Interviewer: The target is a Rieske domain-containing protein from Sphingopyxis macrogoltabida, with this sequence: MTERAMSGEESASATWHSVVDCSAVDSGEAYGAEINGQQIVIFHTEEGFFCTGNLCTHGEAMLSDGLLDGCIVECPLHFAQFDVRTGEALSSPAFIPVSSYPTRIVDEKVEILMPS

The starting design is a 78-residue minibinder: GIFRELLQQGQFGAIKEALRQEARRAVRAGISEEEFARRMRRQLREEGLDEYYVQRYTRNASVLWRHALAKYRAALAQ

Backbone model:
């Protein structure tokens, strides 16, 4: 296991980043942002907050523009569905999963763990 | 119409916002989810969208109606 695309980094190279106040993202909604040059999206579900990459795996649409229903987000271009808890592609053959980032709540803000 | 033009232009966020605003108006007007879905389906068909998009955007509209109702009820409780 190494760094880059699928790599893990030593813990010193991954840091928690504050993204958005929990209160700024209503349940059932999503918040797109850019952290360390990465397009990410925070989803507020009934199960809590989750974070994935924001670009649909085709790179032509953003999941923050898609519809979130429960823990499933639907890309607005080809309606590919992803589980926001894991980034797993659910509804189309051969779709690549999106990145998933650990999340936590600190001082009423959503934080994500991202390799630097 | 507006949805066909937005789809042709790839303006997907604008499509979602347009559906959201239609859902908000429907909830405030007391229009049921079922009737709202029928109206949206009819409009999308009249604009000439392929049935593939008609079905999917109608489903999206129904979800947004449910979200809009929840927000409307929360606002009334304040």
């Amino acid at each position: 296991m190494t760094e880059r695309a699928m790599s893990g980094e030593e813990s010193a190279s991954a840091t928690w980043h504050s993204v958005v106040d929990c209160s700024a993202v209503d349940s059932g909604e999503a918040y797109g942002a850019e952290i360390n040059g990465q397009q990410i999206v925070i989803f507020h579900t009934e199960e809590g907050f989750f974070c994935t990459g924001n670009l649909c795996t085709h790179g032509e649409a953003m999941l923050s523009d898609g519809l979130l229903d429960g823990c499933i987000v639907e890309c607005p271009l080809h309606f590919a569905q992803f589980d926001v808890r894991t980034g797993e592609a659910l509804s189309s053959p051969a779709f690549i999963p999106v990145s998933s980032y650990p999340t936590r709540i600190v001082d009423e803000k959503v934080e994500i763990l991202m390799p630097s | 119409g507006i949805f066909r033009e937005l789809l042709q232009q790839g303006q997907f966020g604008a499509i979602k916002e347009a559906l959201r605003q239609e859902a908000r108006r429907a909830v405030r007007a007391g229009i049921s989810e079922e009737e709202f879905a029928r109206r949206m389906r009819r409009q999308l068909r009249e604009e000439g969208l392929d049935e593939y998009y008609v079905q999917r955007y109608t489903r999206n509209a129904s979800v947004l109606w449910r979200h809009a109702l929840a927000k409307y009820r929360a606002a009334l409780a304040q």

Where does it sit?

Designer: Its second helix lies against the target's Ala61, Asp65, Pro76 and Leu77, while its fourth runs across Phe79 and Leu67, near the acidic Glu74 and Asp69. Every structure and binding outcome here is computed, not measured. Each step alters the incumbent, the best binder so far.

Interviewer: Take Tyr52Glu + Arg66Glu. Tyr52 rests on the target's Phe79 and hydrogen-bonds to its His78 backbone, while Arg66 grazes its Asp69. How would you describe the impact on binding?

Designer: Negative, the model predicts. Glu52 only brushes Phe79, and Glu66 has no lasting partner. Losing the ring and adding negative charge near an acidic surface could both contribute.

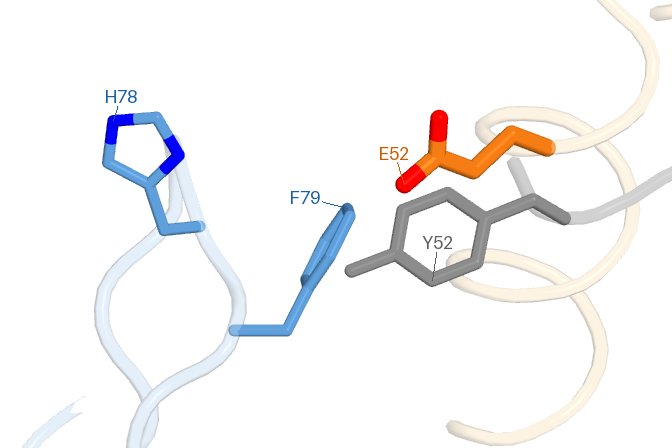
Tyr52Glu beside the target's His78 and Phe79, with the old side chain gray, the new one orange and target residues blue. The close-ups each come from a single predicted structure, whose polar contacts are dashed; some don't hold up in repeat predictions, and the text doesn't count them.

Interviewer: Phe12 packs against the target's Ala61, Pro76 and Leu77, and Tyr72 has no stable contact. In what direction, if any, would Phe12Gly + Tyr72Lys move binding?

Designer: Predicted binding stays about put, so the incumbent remains. Gly12 skims the patch and Lys72 stays clear. The binder's Tyr57 gains a hydrogen bond to the target's Pro76 backbone, perhaps offsetting the missing ring.

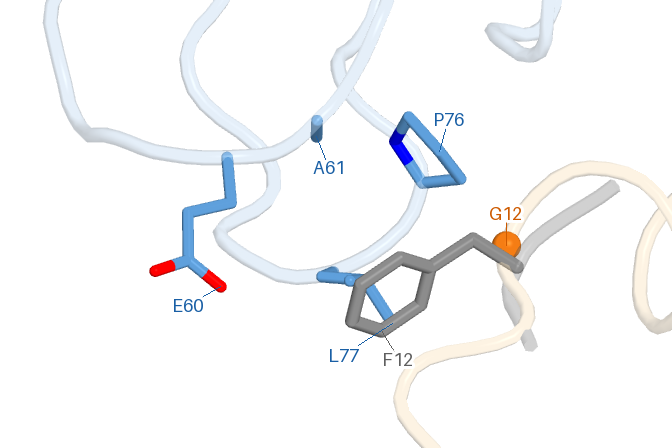
Phe12Gly with the target's Ala61, Pro76 and Leu77.

Interviewer: Judge Phe12Glu + Tyr53Val, where Tyr53 leans on the target's Phe79 and Phe12 covers that same patch. Does binding drop?

Designer: Yes, predicted binding drops steeply, and the model cannot place the binder reliably. A carboxylate on a nonpolar patch is plausibly costly, especially with a second ring gone.

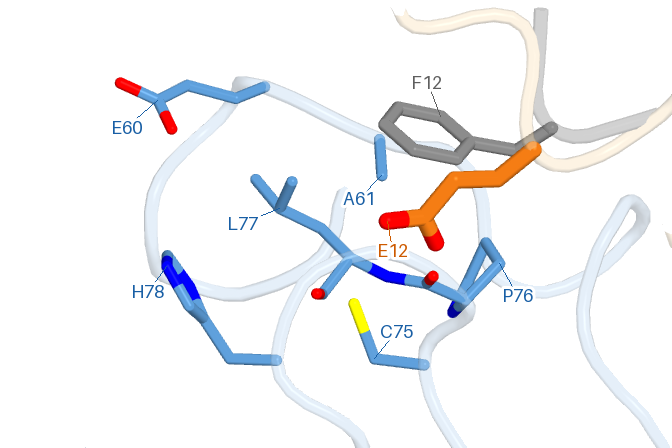
Phe12Glu overlaid on the incumbent's pose, near the target's Ala61, Pro76 and Leu77.

Interviewer: Consider Phe12Trp + Arg20Gln + Tyr53Trp + Tyr57Phe. Besides Phe12's packing, Arg20 forms a salt bridge with the target's Glu29, and both tyrosines touch its Phe79. Does this raise, lower or preserve binding?

Designer: It lowers predicted binding. Trp12 keeps Pro76 and Leu77 but loses Ala61, and the binder's Arg24 takes over the salt bridge. Both new rings at 53 and 57 leave Phe79, suggesting that being aromatic is not enough there.

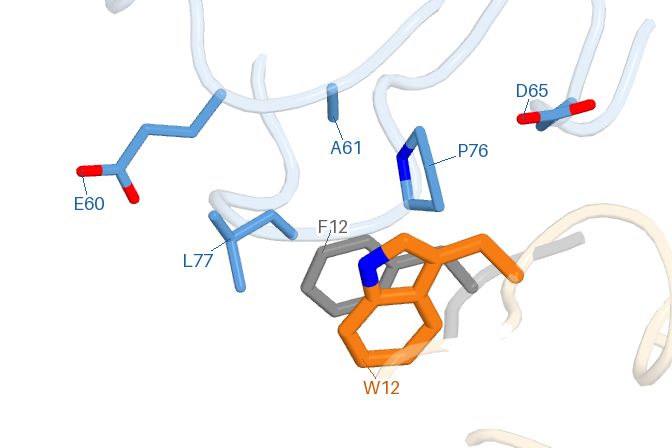
Phe12Trp with the target's Ala61, Pro76 and Leu77.

Interviewer: What is the impact of Phe12Tyr + Arg66Glu, again replacing the ring on the nonpolar patch and the arginine near the target's Asp69?

Designer: Negative, in the prediction. Tyr12 holds the target's Pro76 and Leu77 without Ala61, and Glu66 finds no partner. Both variants carrying Arg66Glu fare worse, but it never appears alone.

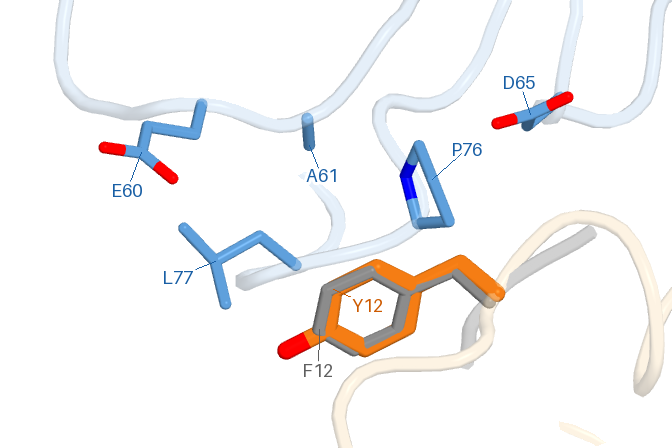
Phe12Tyr with the target's Ala61, Pro76 and Leu77.

Interviewer: Which way does Phe12Leu + Tyr57Phe move binding, given Phe12 on its patch and Tyr57 on the target's Phe79?

Designer: Downward, as modelled. Leu12 misses the target's Ala61, and Phe57 again slips off Phe79. Since even glycine can be tolerated at 12, I suspect the lost hydroxyl at 57.

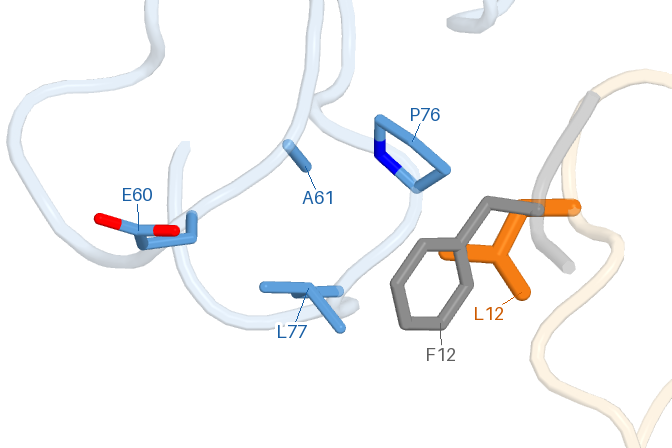
Phe12Leu with the target's Ala61, Pro76 and Leu77.

Interviewer: His67, on the binder's fourth helix, lightly touches the target's Gly28 and Leu68. Does binding drop with His67Gln?

Designer: No, predicted binding climbs, and this becomes the incumbent. Gln67 hydrogen-bonds to the Leu68 backbone, and the binder's Lys71 gains a bond to the target's Ser27 backbone. The flexible amide probably reaches a strand that histidine only approaches.

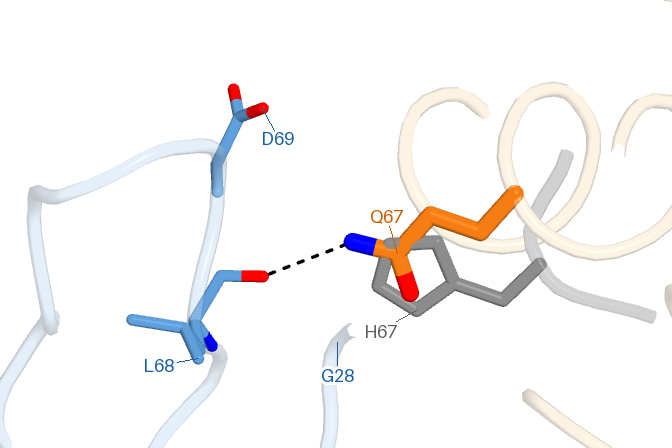
His67Gln with the target's Gly28, Leu68 and Asp69.

Interviewer: Take Arg20Leu + Tyr57Pro + Val63Ile + Lys71Arg. On the target, Arg20 now just brushes Glu29, Tyr57 meets Phe79, Val63 covers Leu67 and Asp69, and Lys71 bonds to Ser27 and Glu29. Is binding raised, lowered or preserved?

Designer: Greatly lowered, by the prediction. Ile63 keeps its partners and Arg71 pairs with the target's Asp26, but binder positions 53, 56 and 57 all leave Phe79, and Gln67 loses its bond. Proline may distort the fourth helix.

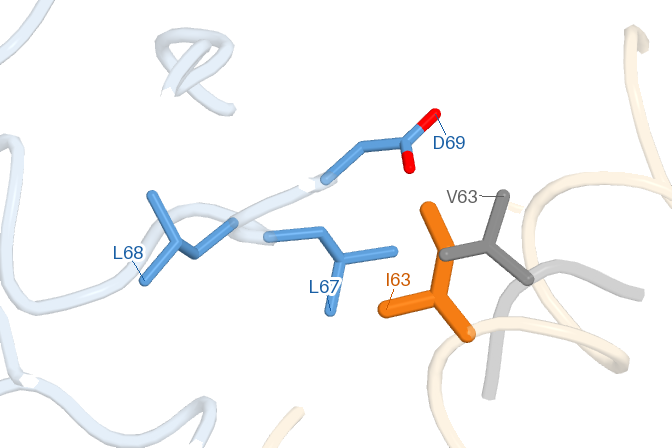
Val63Ile with the target's Leu67, Leu68 and Asp69.

Interviewer: And the impact of Phe12Tyr + Gly13Asp + Arg20Ala + Arg59Lys? Phe12 sits on the target's Pro76 and Leu77, Gly13 and Arg20 graze its Asp65 and Glu29 respectively, and Arg59 has no firm partner.

Designer: Strongly negative, the model says. Tyr12 packs as before, and Ala20 and Lys59 make no lasting contact. Asp13 presses against Asp65, so repulsion between like charges is a likely contributor.

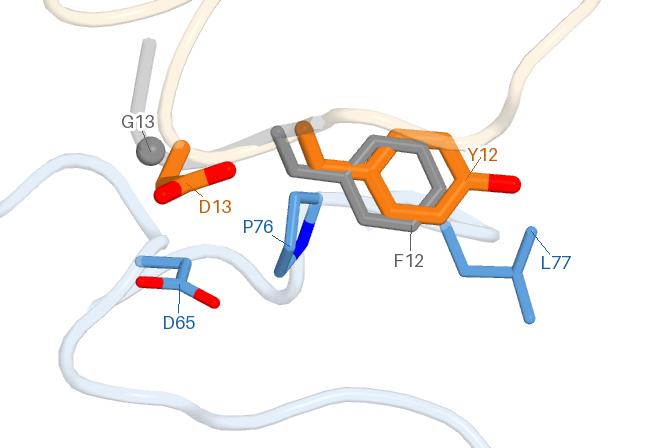
Phe12Tyr + Gly13Asp with the target's Asp65, Pro76 and Leu77.

Interviewer: Tyr53 lies on the target's Phe79, and Asn60 on its Leu67. Where does Tyr53Val + Asn60Lys take binding?

Designer: Downward, in the model. Lys60 keeps Leu67, adds Phe79 and forms a salt bridge with the target's Glu74, but Val53 loses contact. The missing tyrosine may outweigh those gains.

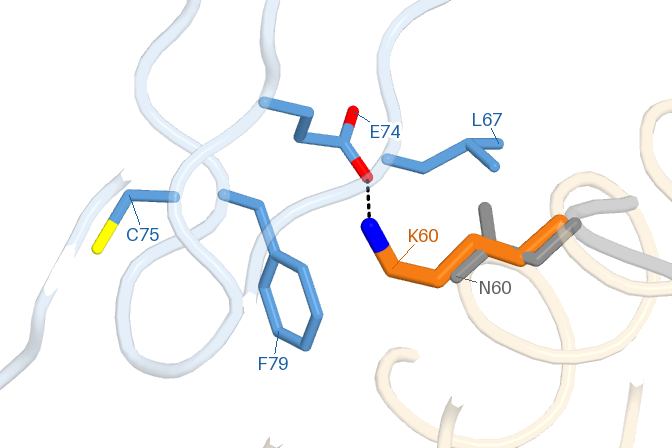
Asn60Lys with the target's Leu67, Glu74 and Phe79.

Interviewer: Judge Gly10Gln + Asn60His. Gly10 is in a loop clear of the target, and Asn60 touches the target's Leu67. Does binding drop?

Designer: No, it is predicted to climb, giving a new incumbent. His60 spans Leu67 and the target's Phe79 while hydrogen-bonding to its Glu74, and the binder's Tyr57 bonds to the target's Pro76 backbone. A polar ring seems suited to this mixed surface, though Gln10 could help without a steady contact.

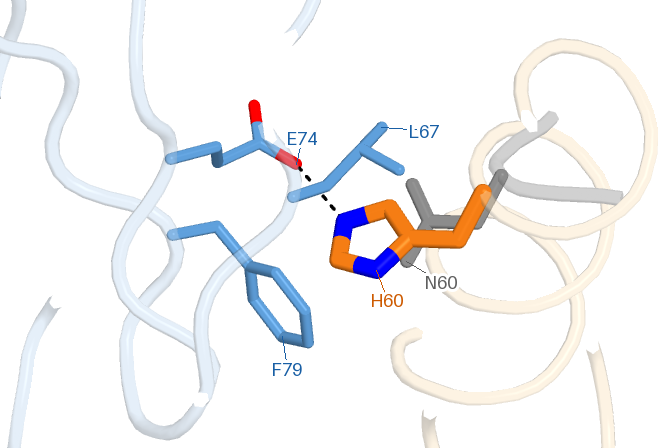
Asn60His with the target's Leu67, Glu74 and Phe79.

Interviewer: Consider Met40Ile + Tyr52Met + Arg59Tyr + Gln67His. Met40 is off the interface. On the target, Tyr52 touches Phe79, Arg59 now pairs with Glu74, and Gln67 bonds to Leu68. Does this raise, lower or preserve binding?

Designer: It raises predicted binding, and all four substitutions carry forward. Tyr59 packs on the target's Leu67 and Asp69 and hydrogen-bonds to the latter. Met52 retains Phe79, His67 settles on the target's Gly28, and Ile40 stays away. Tyr59 is a plausible source of the gain, but nothing isolates it.

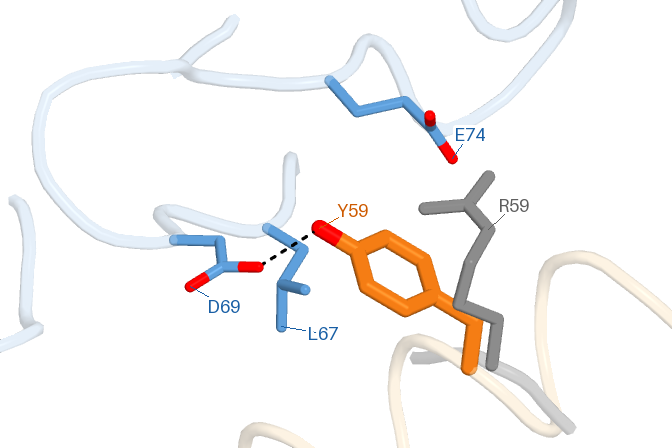
Arg59Tyr with the target's Leu67, Asp69 and Glu74.

Interviewer: How would you describe Phe12Pro + Lys16Gln + Arg56Tyr + Tyr59Phe? On the target, Phe12 covers its patch, Lys16 bonds to the Ser64 and Gly66 backbones, Arg56 engages Glu74 and Phe79, and Tyr59 bonds to Asp69.

Designer: Severely negative for predicted binding, with no trustworthy placement of the binder. Removing two positive charges and a bonding hydroxyl while putting proline in a helix offers several possible causes.

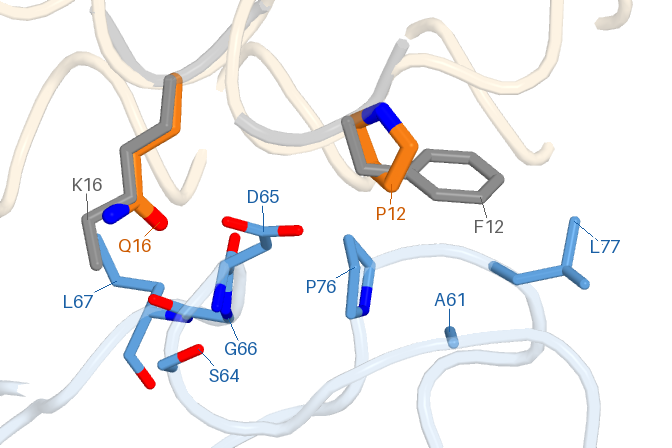
Phe12Pro + Lys16Gln overlaid on the incumbent's pose, near the target's Ser64, Asp65, Gly66, Pro76 and Leu77.

Interviewer: Arg20 is again salt-bridged to the target's Glu29. In what direction, if any, does Arg20Ala move binding?

Designer: No real direction is predicted, and the incumbent keeps Arg20. Ala20 loses the contact, so this bridge, which comes and goes between designs, apparently adds little.

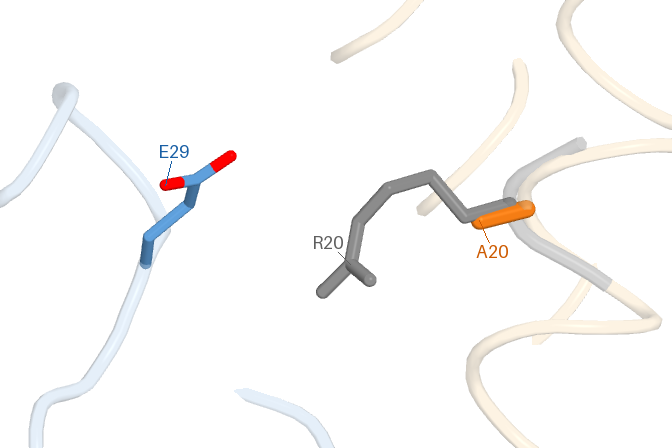
Arg20Ala with the target's Glu29.

Interviewer: Tyr53 now bonds to the target's Leu77 backbone as well as touching its Phe79, and Val63 covers its Leu67 and Asp69. Does binding drop with Tyr53His + Val63Leu?

Designer: Yes, sharply, in the prediction. His53 keeps Phe79 but loses the bond. Leu63 keeps its partners, yet the binder's His60 leaves Phe79 and its Leu64 leaves Leu67. The shorter ring may not reach the backbone, and leucine may nudge the helix away.

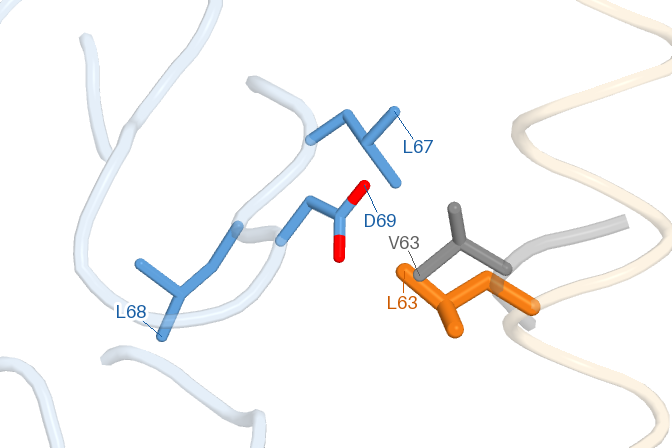
Val63Leu with the target's Leu67, Leu68 and Asp69.

Interviewer: Take Gln10Gly + Tyr59Arg + His60Met + His67Arg. On the target, Gln10 skims Glu60, Tyr59 holds Leu67 and Asp69, His60 joins Leu67, Phe79 and Glu74, and His67 rests on Gly28. Is binding raised, lowered or preserved?

Designer: Lowered, as computed. Arg59 pairs with Asp69, Arg67 bonds to the target's Gly28 and Leu68 backbones, and Gly10 is out of contact. Met60 keeps only Leu67, and the binder's Val63 and Leu64 lose some packing. The new bonds apparently fail to repay the losses at the centre.

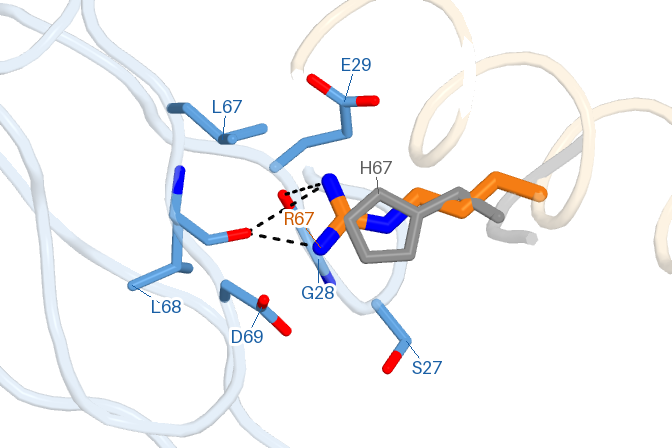
His67Arg with the target's Gly28, Leu68 and Asp69.

Interviewer: Which design is best overall?

Designer: The one carrying Gly10Gln + Met40Ile + Tyr52Met + Arg59Tyr + Asn60His, with position 67 back at histidine. Its modelled interface is confident, and its predicted binding is far better than the start's. Its sequence is: GIFRELLQQQQFGAIKEALRQEARRAVRAGISEEEFARRIRRQLREEGLDEMYVQRYTYHASVLWRHALAKYRAALAQ

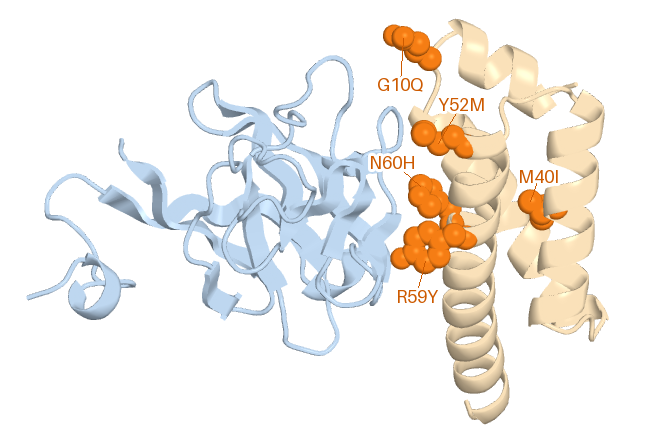
The final complex, with the target pale blue, the binder pale orange and side chains that differ from the start as orange spheres.

Interviewer: What does this target want from a binder?

Designer: The predictions favor a fourth helix that covers the target's Phe79 and Leu67 while bonding to their polar surroundings. That means tyrosines at binder positions 53 and 57 to reach the backbone, Arg56 and His60 for the target's Glu74, Tyr59 for its Asp69, and nonpolar packing from Met52, Val63 and Leu64. Glutamine or histidine can serve at 67. On the second helix, Lys16 bonds to the target's backbone and no replacement tried improves on Phe12, while Arg20 looks dispensable.

The predictions disfavor variants that add acids near this acidic surface, put proline in a contact helix, replace Tyr53 or Tyr57, or enlarge Val63. Those lessons come from combined substitutions, so each remains an inference.